A lone tryptophan sits among the arginines and threonines of this binding site, on a bacterial Ada DNA repair metal-binding domain-containing protein. Its designed partner is a 94-residue minibinder.

Target sequence: MELLRSDGARWNAMVNKRLDGLDPFVIAVRTTGIYCRVGCPARTPHRENIVFMDSAGQAREAGFRACKRCRPDAGDLSPWRSARDR

Starting binder: SRLRNAFLELVRKVEKGENYIDAYDNLIDAVDDLEPSEELKEEFLELIDKQLYPEPYYWDDGGEPFKKMSKKEVREIVRKMREAFDEFLRRLAQ

Computed backbone of the complex, before any changes:
């Protein structure tokens, strides 16, 4: 059975760096042990290494640590924005 | 300095094709300790990100994509990382 179809929508949102109407989510990466917010400036990981999760709390409970670039542990889970975009 | 040492360790990991994830995290911490403007920080880290994540989806391969690259390709990556670092240092001094 392939991954959930909502994973396809979340994949597209991650690649496009915007939620496109989806509820906020985090991107946990198995190989690094790091979770990110949508819009993280790091390049997209390999799809097979990603676990989409509904919250930072879920990712922490699963043993992932917050990305230091996009700080998904700070504030709400709105997409990351560079200082230029403010 | 902590910043220079963190940068050189990241370069060493890239040159040797070793896992660089912790070295990258340490570089970010060292940059943050200097409290640069967010614009300067982002300019620097964007340039580094472009070198650490060769096409297309490699940043999560345990940080070892450089094991599969030629020495010439790795030298060019390191050269661009050093250029970005030198520019960051120049801008910090202003």
């Amino acid at each position: 059975m392939e991954l959930l179809r909502s994973d396809g929508a979340r994949w597209n949102a991650m690649v496009n760096k915007r939620l496109d109407g989806l509820d906020p989510f985090v991107i946990a990466v198995r190989t690094t042990g790091i979770y990110c917010r949508v819009g993280c400036p790091a390049r997209t990981p390999h799809r097979e290494n990603i676990v989409f999760m509904d919250s930072a709390g879920q990712a922490r409970e699963a043993g992932f640590r917050a990305c230091k670039r996009c700080r998904p542990d700070a504030g709400d889970l709105s997409p990351w924005r560079s200082a230029r975009d403010r | 300095s902590r910043l220079r040492n963190a940068f050189l360790e990241l370069v060493r990991k890239v040159e040797k094709g070793e896992n660089y994830i912790d070295a990258y995290d340490n570089l970010i911490d060292a940059v943050d300790d200097l409290e640069p403007s967010e614009e300067l920080k982002e300019e620097f880290l964007e340039l580094i990100d472009k070198q650490l994540y060769p096409e297309p989806y490699y940043w999560d391969d345990g940080g070892e994509p450089f094991k599969k690259m030629s020495k010439k390709e790795v030298r060019e990556i390191v050269r661009k990382m050093r250029e970005a670092f030198d520019e960051f240092l120049r801008r910090l001094a202003q």

However plausible they seem, all structures and binding effects here are computed, not measured.

Initially, the binder's second and third helices set acidic side chains against target Arg65, Lys68, Arg69 and Arg84, while an aromatic-rich loop lies along target Ala42 to His46. Each candidate makes replacements in the parent sequence, the best binder so far.

Problem: Is any binding benefit predicted from glutamate 42 to histidine with tyrosine 53 to lysine?

Solution: None. The pair is a large predicted liability. In the parent, binder Glu42 forms a salt bridge with target Arg69, and binder Tyr53 rests on target Ala42 and Arg43. The candidate cannot be placed reliably, perhaps because it is more positive against an already basic surface.

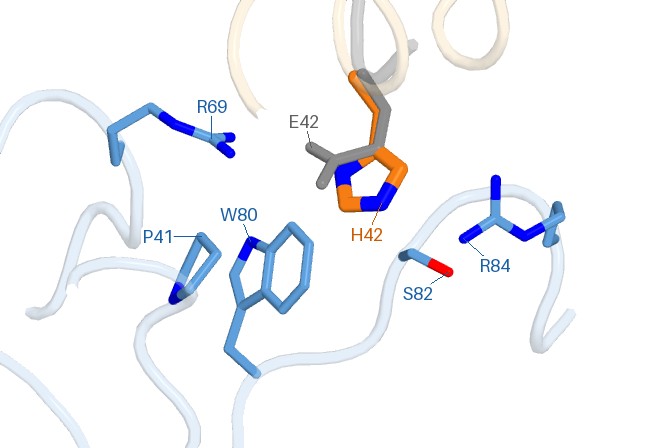
Glutamate 42 to histidine, overlaid on the parent's pose near target Arg69 and Trp80, with the old side chain gray, the new orange and target residues blue. Here and below, any dashes link polar atoms that lie close in one sampled model; the description keeps to bonds found in a majority of the models.

Problem: With aspartate 29 to phenylalanine and glutamate 42 to lysine, does the candidate bind more tightly than the parent?

Solution: No, less tightly by prediction. The original acids pair with target Lys68 and Arg69, respectively. The new pose is uncertain, but losing both charge pairs is a likely cause.

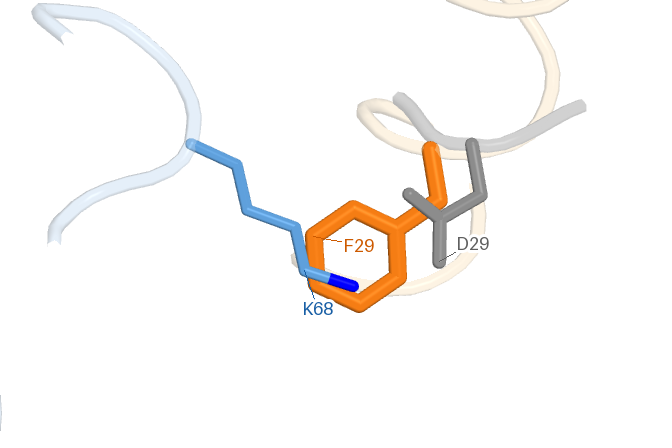
Aspartate 29 to phenylalanine, overlaid on the parent's pose beside target Lys68.

Problem: Do glutamate 42 to aspartate, tryptophan 59 to tyrosine and glycine 62 to leucine disrupt association?

Solution: No, predicted association is promoted, and this becomes the parent. Binder Asp42 trades the bridge to target Arg69 for a hydrogen bond to the target's Ala83 backbone. The smaller ring at 59 shifts from target Arg43 and Thr44 to Thr32, Ala42 and Pro45, while binder Leu62 only grazes the target. No single replacement can claim the credit.

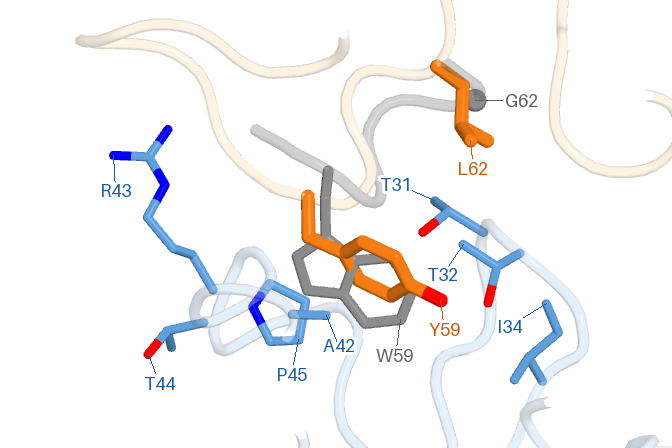
Tryptophan 59 to tyrosine and glycine 62 to leucine, near target Thr31, Thr32 and Pro45.

Problem: Is there any binding benefit from glutamate 46 to glutamine, tyrosine 58 to arginine and leucine 62 to alanine?

Solution: No benefit and no harm are predicted, so the parent stays. Binder Arg58 keeps the tyrosine's packing on target Pro45 and His46 and adds a hydrogen bond. The other two positions have little contact to lose.

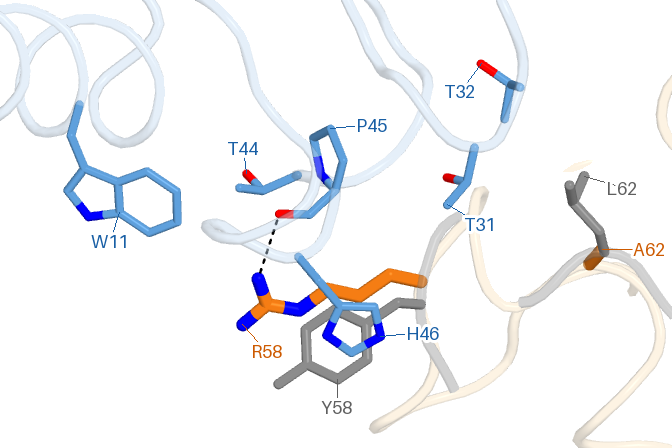
Tyrosine 58 to arginine and leucine 62 to alanine, near target Thr32, Pro45 and His46.

Problem: Does the glutamate 43 to aspartate candidate bind more tightly than the parent?

Solution: Yes, it is predicted to, and it is carried forward. The glutamate has no steady partner, whereas the aspartate forms a salt bridge with target Arg84. Being one carbon shorter probably positions the charge better.

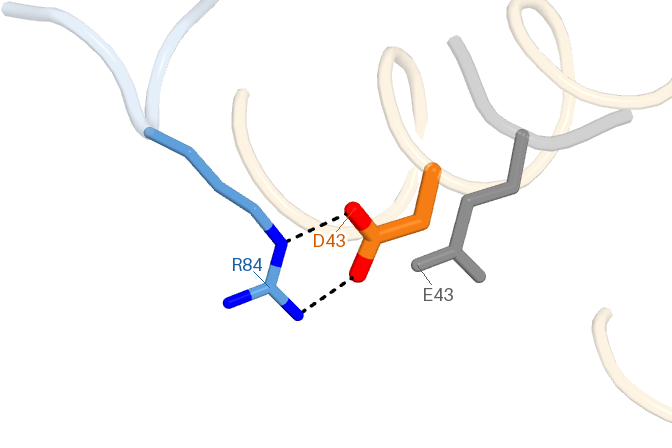
Glutamate 43 to aspartate, beside target Arg84.

Problem: Do isoleucine 21 to leucine and aspartate 49 to glutamate disrupt association?

Solution: Yes, modelled association weakens. Binder Leu21 gains packing on target Thr32 and Ile34, and binder Glu49 keeps the bridge to target Arg69 but leaves Pro41. Links from binder Asp25 and Tyr53 to target Arg43 also disappear, possibly outweighing the gain.

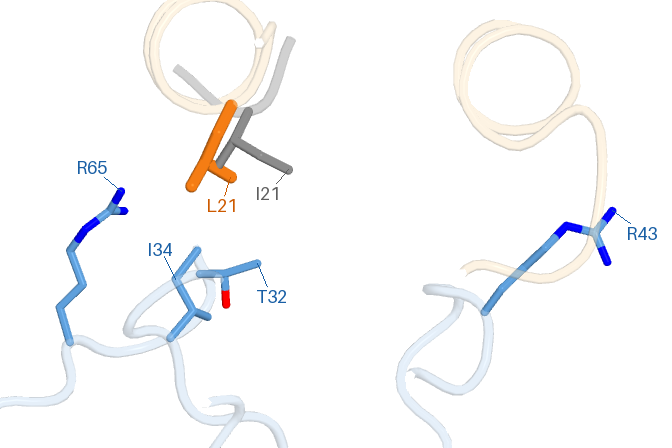
Isoleucine 21 to leucine, near target Thr32 and Ile34.

Problem: Does any binding benefit come from glutamate 39 to arginine?

Solution: None. It is a predicted liability. A salt bridge with target Arg84 gives way to two neighbouring positive charges, which presumably repel.

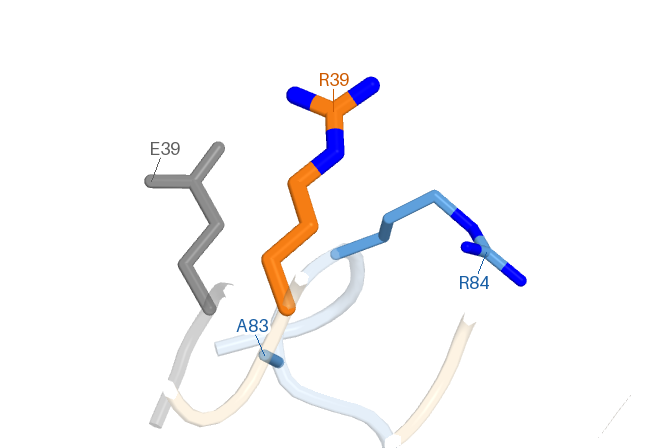
Glutamate 39 to arginine, beside target Ala83 and Arg84.

Problem: Does proline 56 to isoleucine with tyrosine 57 to glutamate give tighter binding than the parent?

Solution: No, far weaker binding is predicted. Neither original residue holds the target steadily, and the glutamate merely brushes target Thr44, so direct contacts explain little. Proline restricts the backbone and may help shape this loop.

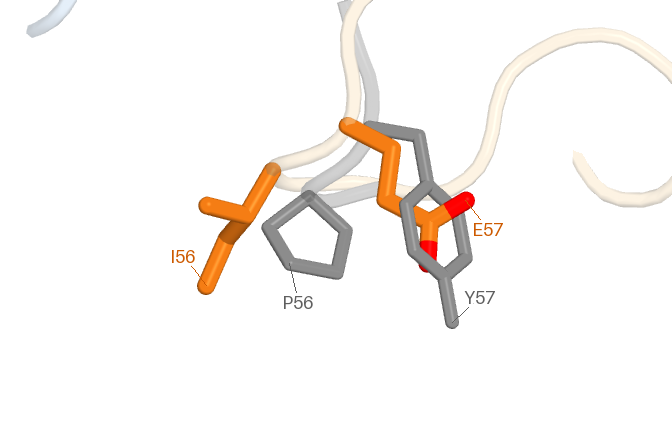
Proline 56 to isoleucine and tyrosine 57 to glutamate, with no target residue close enough to draw.

Problem: Do isoleucine 21 to methionine, glutamate 55 to leucine and arginine 91 to glutamate disrupt association?

Solution: Yes, severely in the prediction. Position 21 stays in light contact, and position 91 sheds a like-charge encounter with target Arg84. However, position 55 loses its salt bridge with target Lys17, and binder Tyr24 and Tyr53 both leave target Ala42. These losses may dominate.

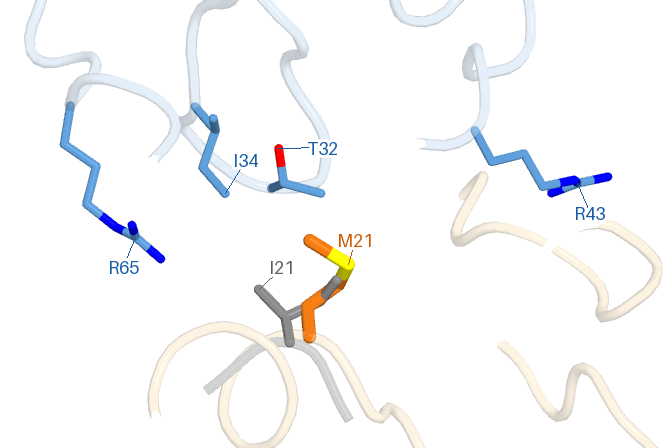
Isoleucine 21 to methionine, near target Thr32 and Ile34.

Problem: Is any benefit expected from tyrosine 24 to phenylalanine, isoleucine 28 to tryptophan and tyrosine 59 to phenylalanine?

Solution: None. The predicted cost is large. Binder Phe24 leaves target Ala42, bulky Trp28 keeps target Lys68 but loses Arg69, and binder Phe59 loses a backbone hydrogen bond with target Thr44. Any of these could contribute.

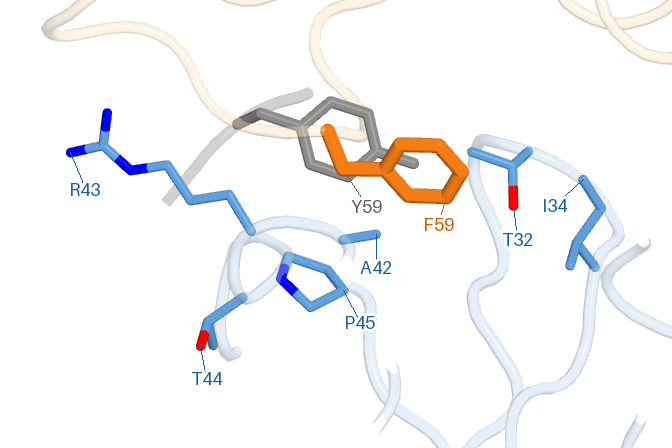
Tyrosine 59 to phenylalanine, near target Thr32, Ala42 and Thr44.

Problem: Does the glutamate 46 to tryptophan candidate bind more tightly than the parent?

Solution: No, less tightly in the model. Both side chains only skim target Arg69, so the ring adds little. Binder Asp42, which bridges to that arginine in the current parent, loses it, suggesting an indirect disturbance.

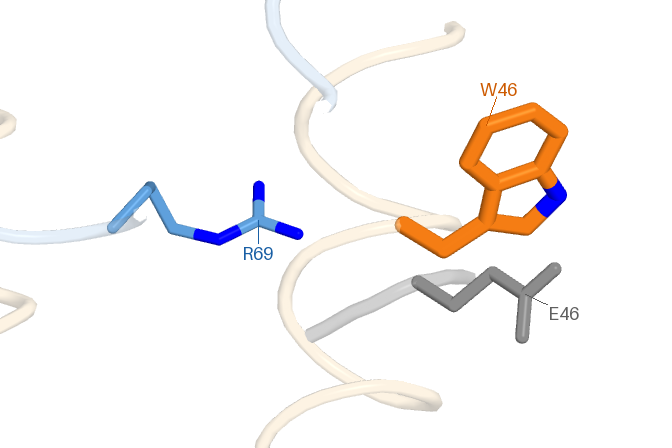
Glutamate 46 to tryptophan, beside target Arg69.

Problem: Does tyrosine 24 to methionine disrupt association?

Solution: Yes, predicted association suffers. Tyrosine packs against target Ala42, while flexible methionine finds no lasting contact. Phenylalanine also loses this contact, hinting that the hydroxyl matters, although that candidate carries other replacements.

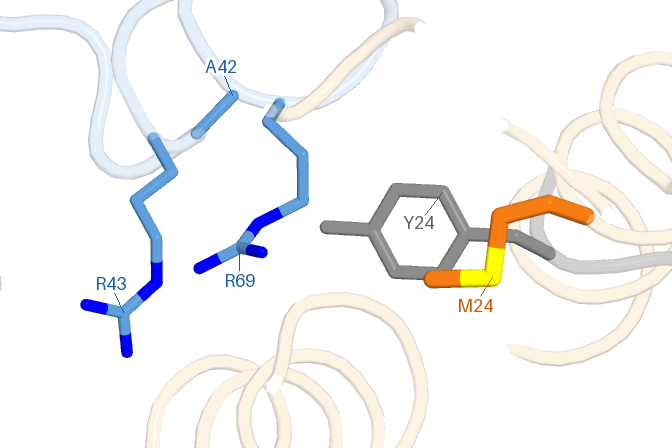
Tyrosine 24 to methionine, near target Ala42, Arg43 and Arg69.

Problem: Is there any binding benefit from glutamate 38 to leucine, glutamate 46 to aspartate and aspartate 49 to tryptophan?

Solution: None. Together they are a computed liability. Position 38 remains peripheral. Binder Trp49 lies on target Pro41 and Ala42 but cannot keep the salt bridge with Arg69. Binder Asp46 supplies one instead, apparently without compensating fully.

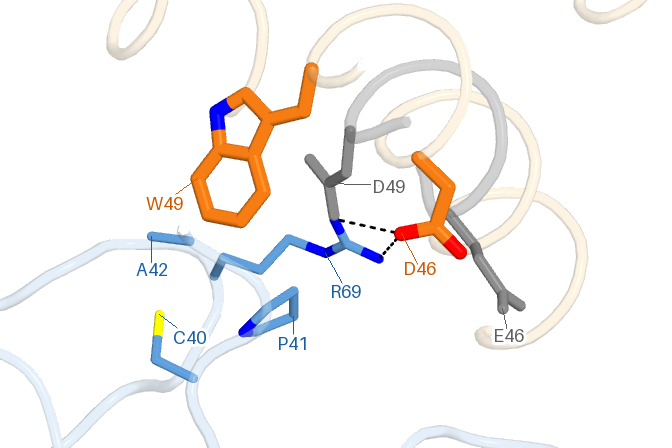
Aspartate 49 to tryptophan and glutamate 46 to aspartate, near target Pro41, Ala42 and Arg69.

Problem: With aspartate 25 to leucine and glutamate 55 to phenylalanine, does the candidate bind more tightly?

Solution: No, its predicted binding is much weaker. The acids' bridges to target Arg43, Arg65 and Lys17 vanish. Leucine packs on target Ile34 and Lys68, and phenylalanine finds no stable partner. Hydrophobic packing seems a poor exchange for charge pairing here.

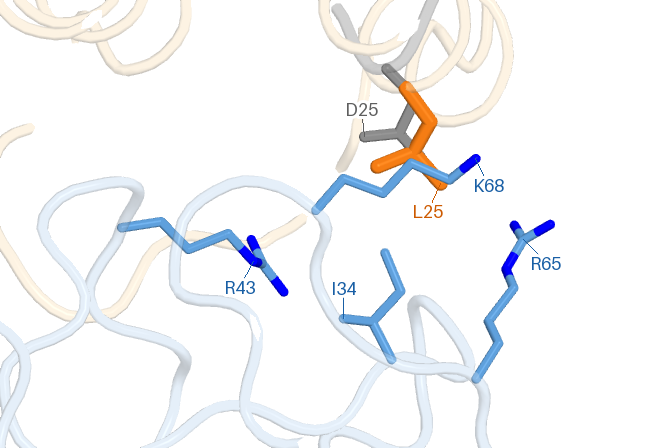
Aspartate 25 to leucine, near target Ile34, Arg43, Arg65 and Lys68.

Problem: Do tyrosine 53 to phenylalanine and tyrosine 59 to phenylalanine disrupt association?

Solution: Yes, according to the prediction. Both rings still pack, but position 53 swaps its side-chain hydrogen bond to target Arg43 for a backbone one, and position 59 loses its backbone bond with target Thr44. The hydroxyls may help seat the loop.

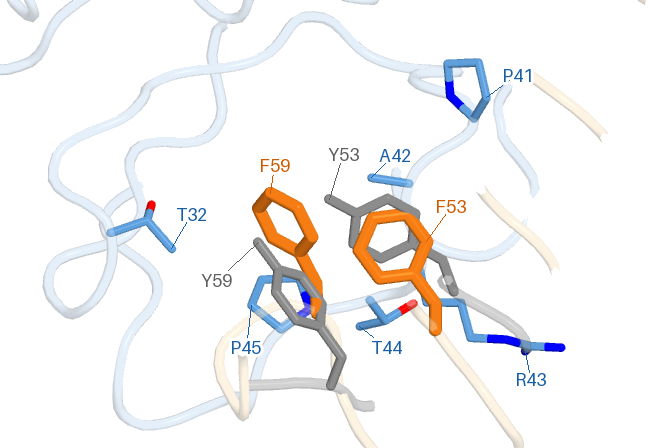
Tyrosine 53 to phenylalanine and tyrosine 59 to phenylalanine, near target Ala42, Arg43 and Thr44.

Problem: Does any binding benefit follow from aspartate 49 to glutamate with proline 54 to glutamine?

Solution: Yes, a predicted benefit, making this the parent. The longer acid leaves target Pro41 and packs along Arg69, keeping the salt bridge. Binder Gln54 only brushes target Arg43, but binder Glu55 and Tyr57 now bond to it. Since glutamate 49 also appears in a weaker candidate, its value may depend on the accompanying replacement.

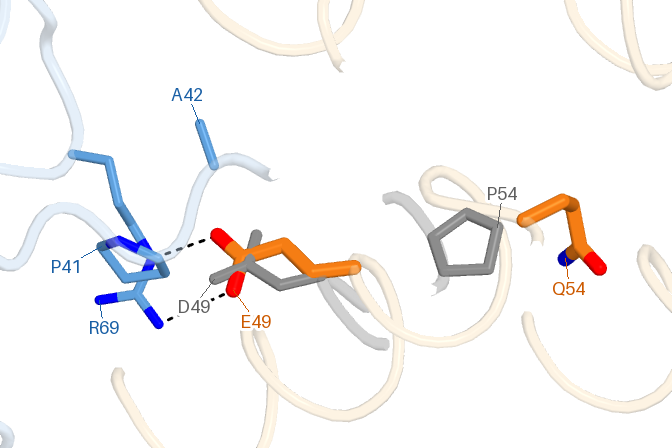
Aspartate 49 to glutamate and proline 54 to glutamine, near target Pro41, Ala42 and Arg69.

Problem: Does glutamate 18 to glycine with proline 56 to isoleucine give tighter binding than the parent?

Solution: No, modelled binding falls sharply. Neither position has much target contact, yet binder Glu55 loses its bridge to target Arg43 and binder Tyr59 its bond with target Thr44. This again suggests, without isolating it, a shaping role for the proline.

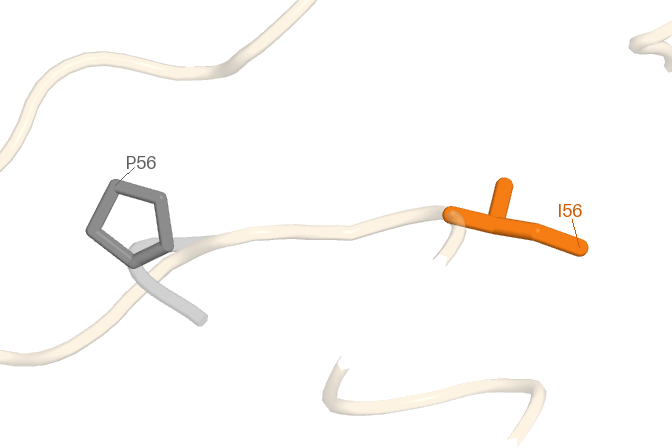
Proline 56 to isoleucine, with the parent overlaid on the new pose and no target residue close enough to draw.

Problem: Do aspartate 43 to glutamate and leucine 45 to valine disrupt association?

Solution: Yes, predicted association is badly disrupted. Restoring glutamate forfeits the bridge to target Arg84, consistent with the earlier gain from aspartate. Valine, like leucine, packs on target Arg69, but binder Ile28 loses that contact, so the smaller side chain may share the blame.

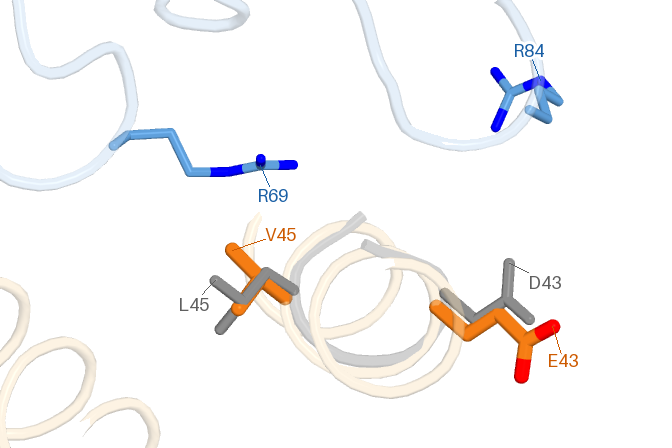
Aspartate 43 to glutamate and leucine 45 to valine, near target Arg69 and Arg84.

The best design carries Asp42, Asp43, Glu49, Gln54, Tyr59 and Leu62. It is predicted to bind far better than the starting binder, with a confidently modelled interface.

Final binder: SRLRNAFLELVRKVEKGENYIDAYDNLIDAVDDLEPSEELKDDFLELIEKQLYQEPYYYDDLGEPFKKMSKKEVREIVRKMREAFDEFLRRLAQ

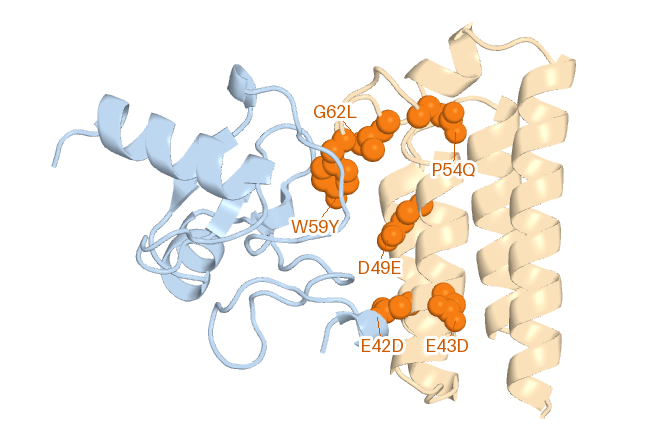
The final complex, with the target pale blue, the binder pale orange and side chains that differ from the start as orange spheres.

For this target, the predictions favor well-placed acids: binder positions 22 and 25 against target Arg65, 29 against Lys68, 42 and 49 against Arg69, and 55 against Arg43. Binder position 43 favors the shorter aspartate for pairing with target Arg84. Aliphatic binder residues supply packing, Ile21 on target Ile34, and Ile28 and Leu45 on target Arg69.

In the binder's loop, the predictions favor tyrosines at 53 and 59 against target Ala42 and Arg43, with Asp60 and Asp61 hydrogen-bonding near target His46. They also support keeping binder Tyr24 and probably Pro56, despite little direct contact in the final model. They disfavor positive charges facing the target's arginines and hydrophobic side chains in place of paired acids.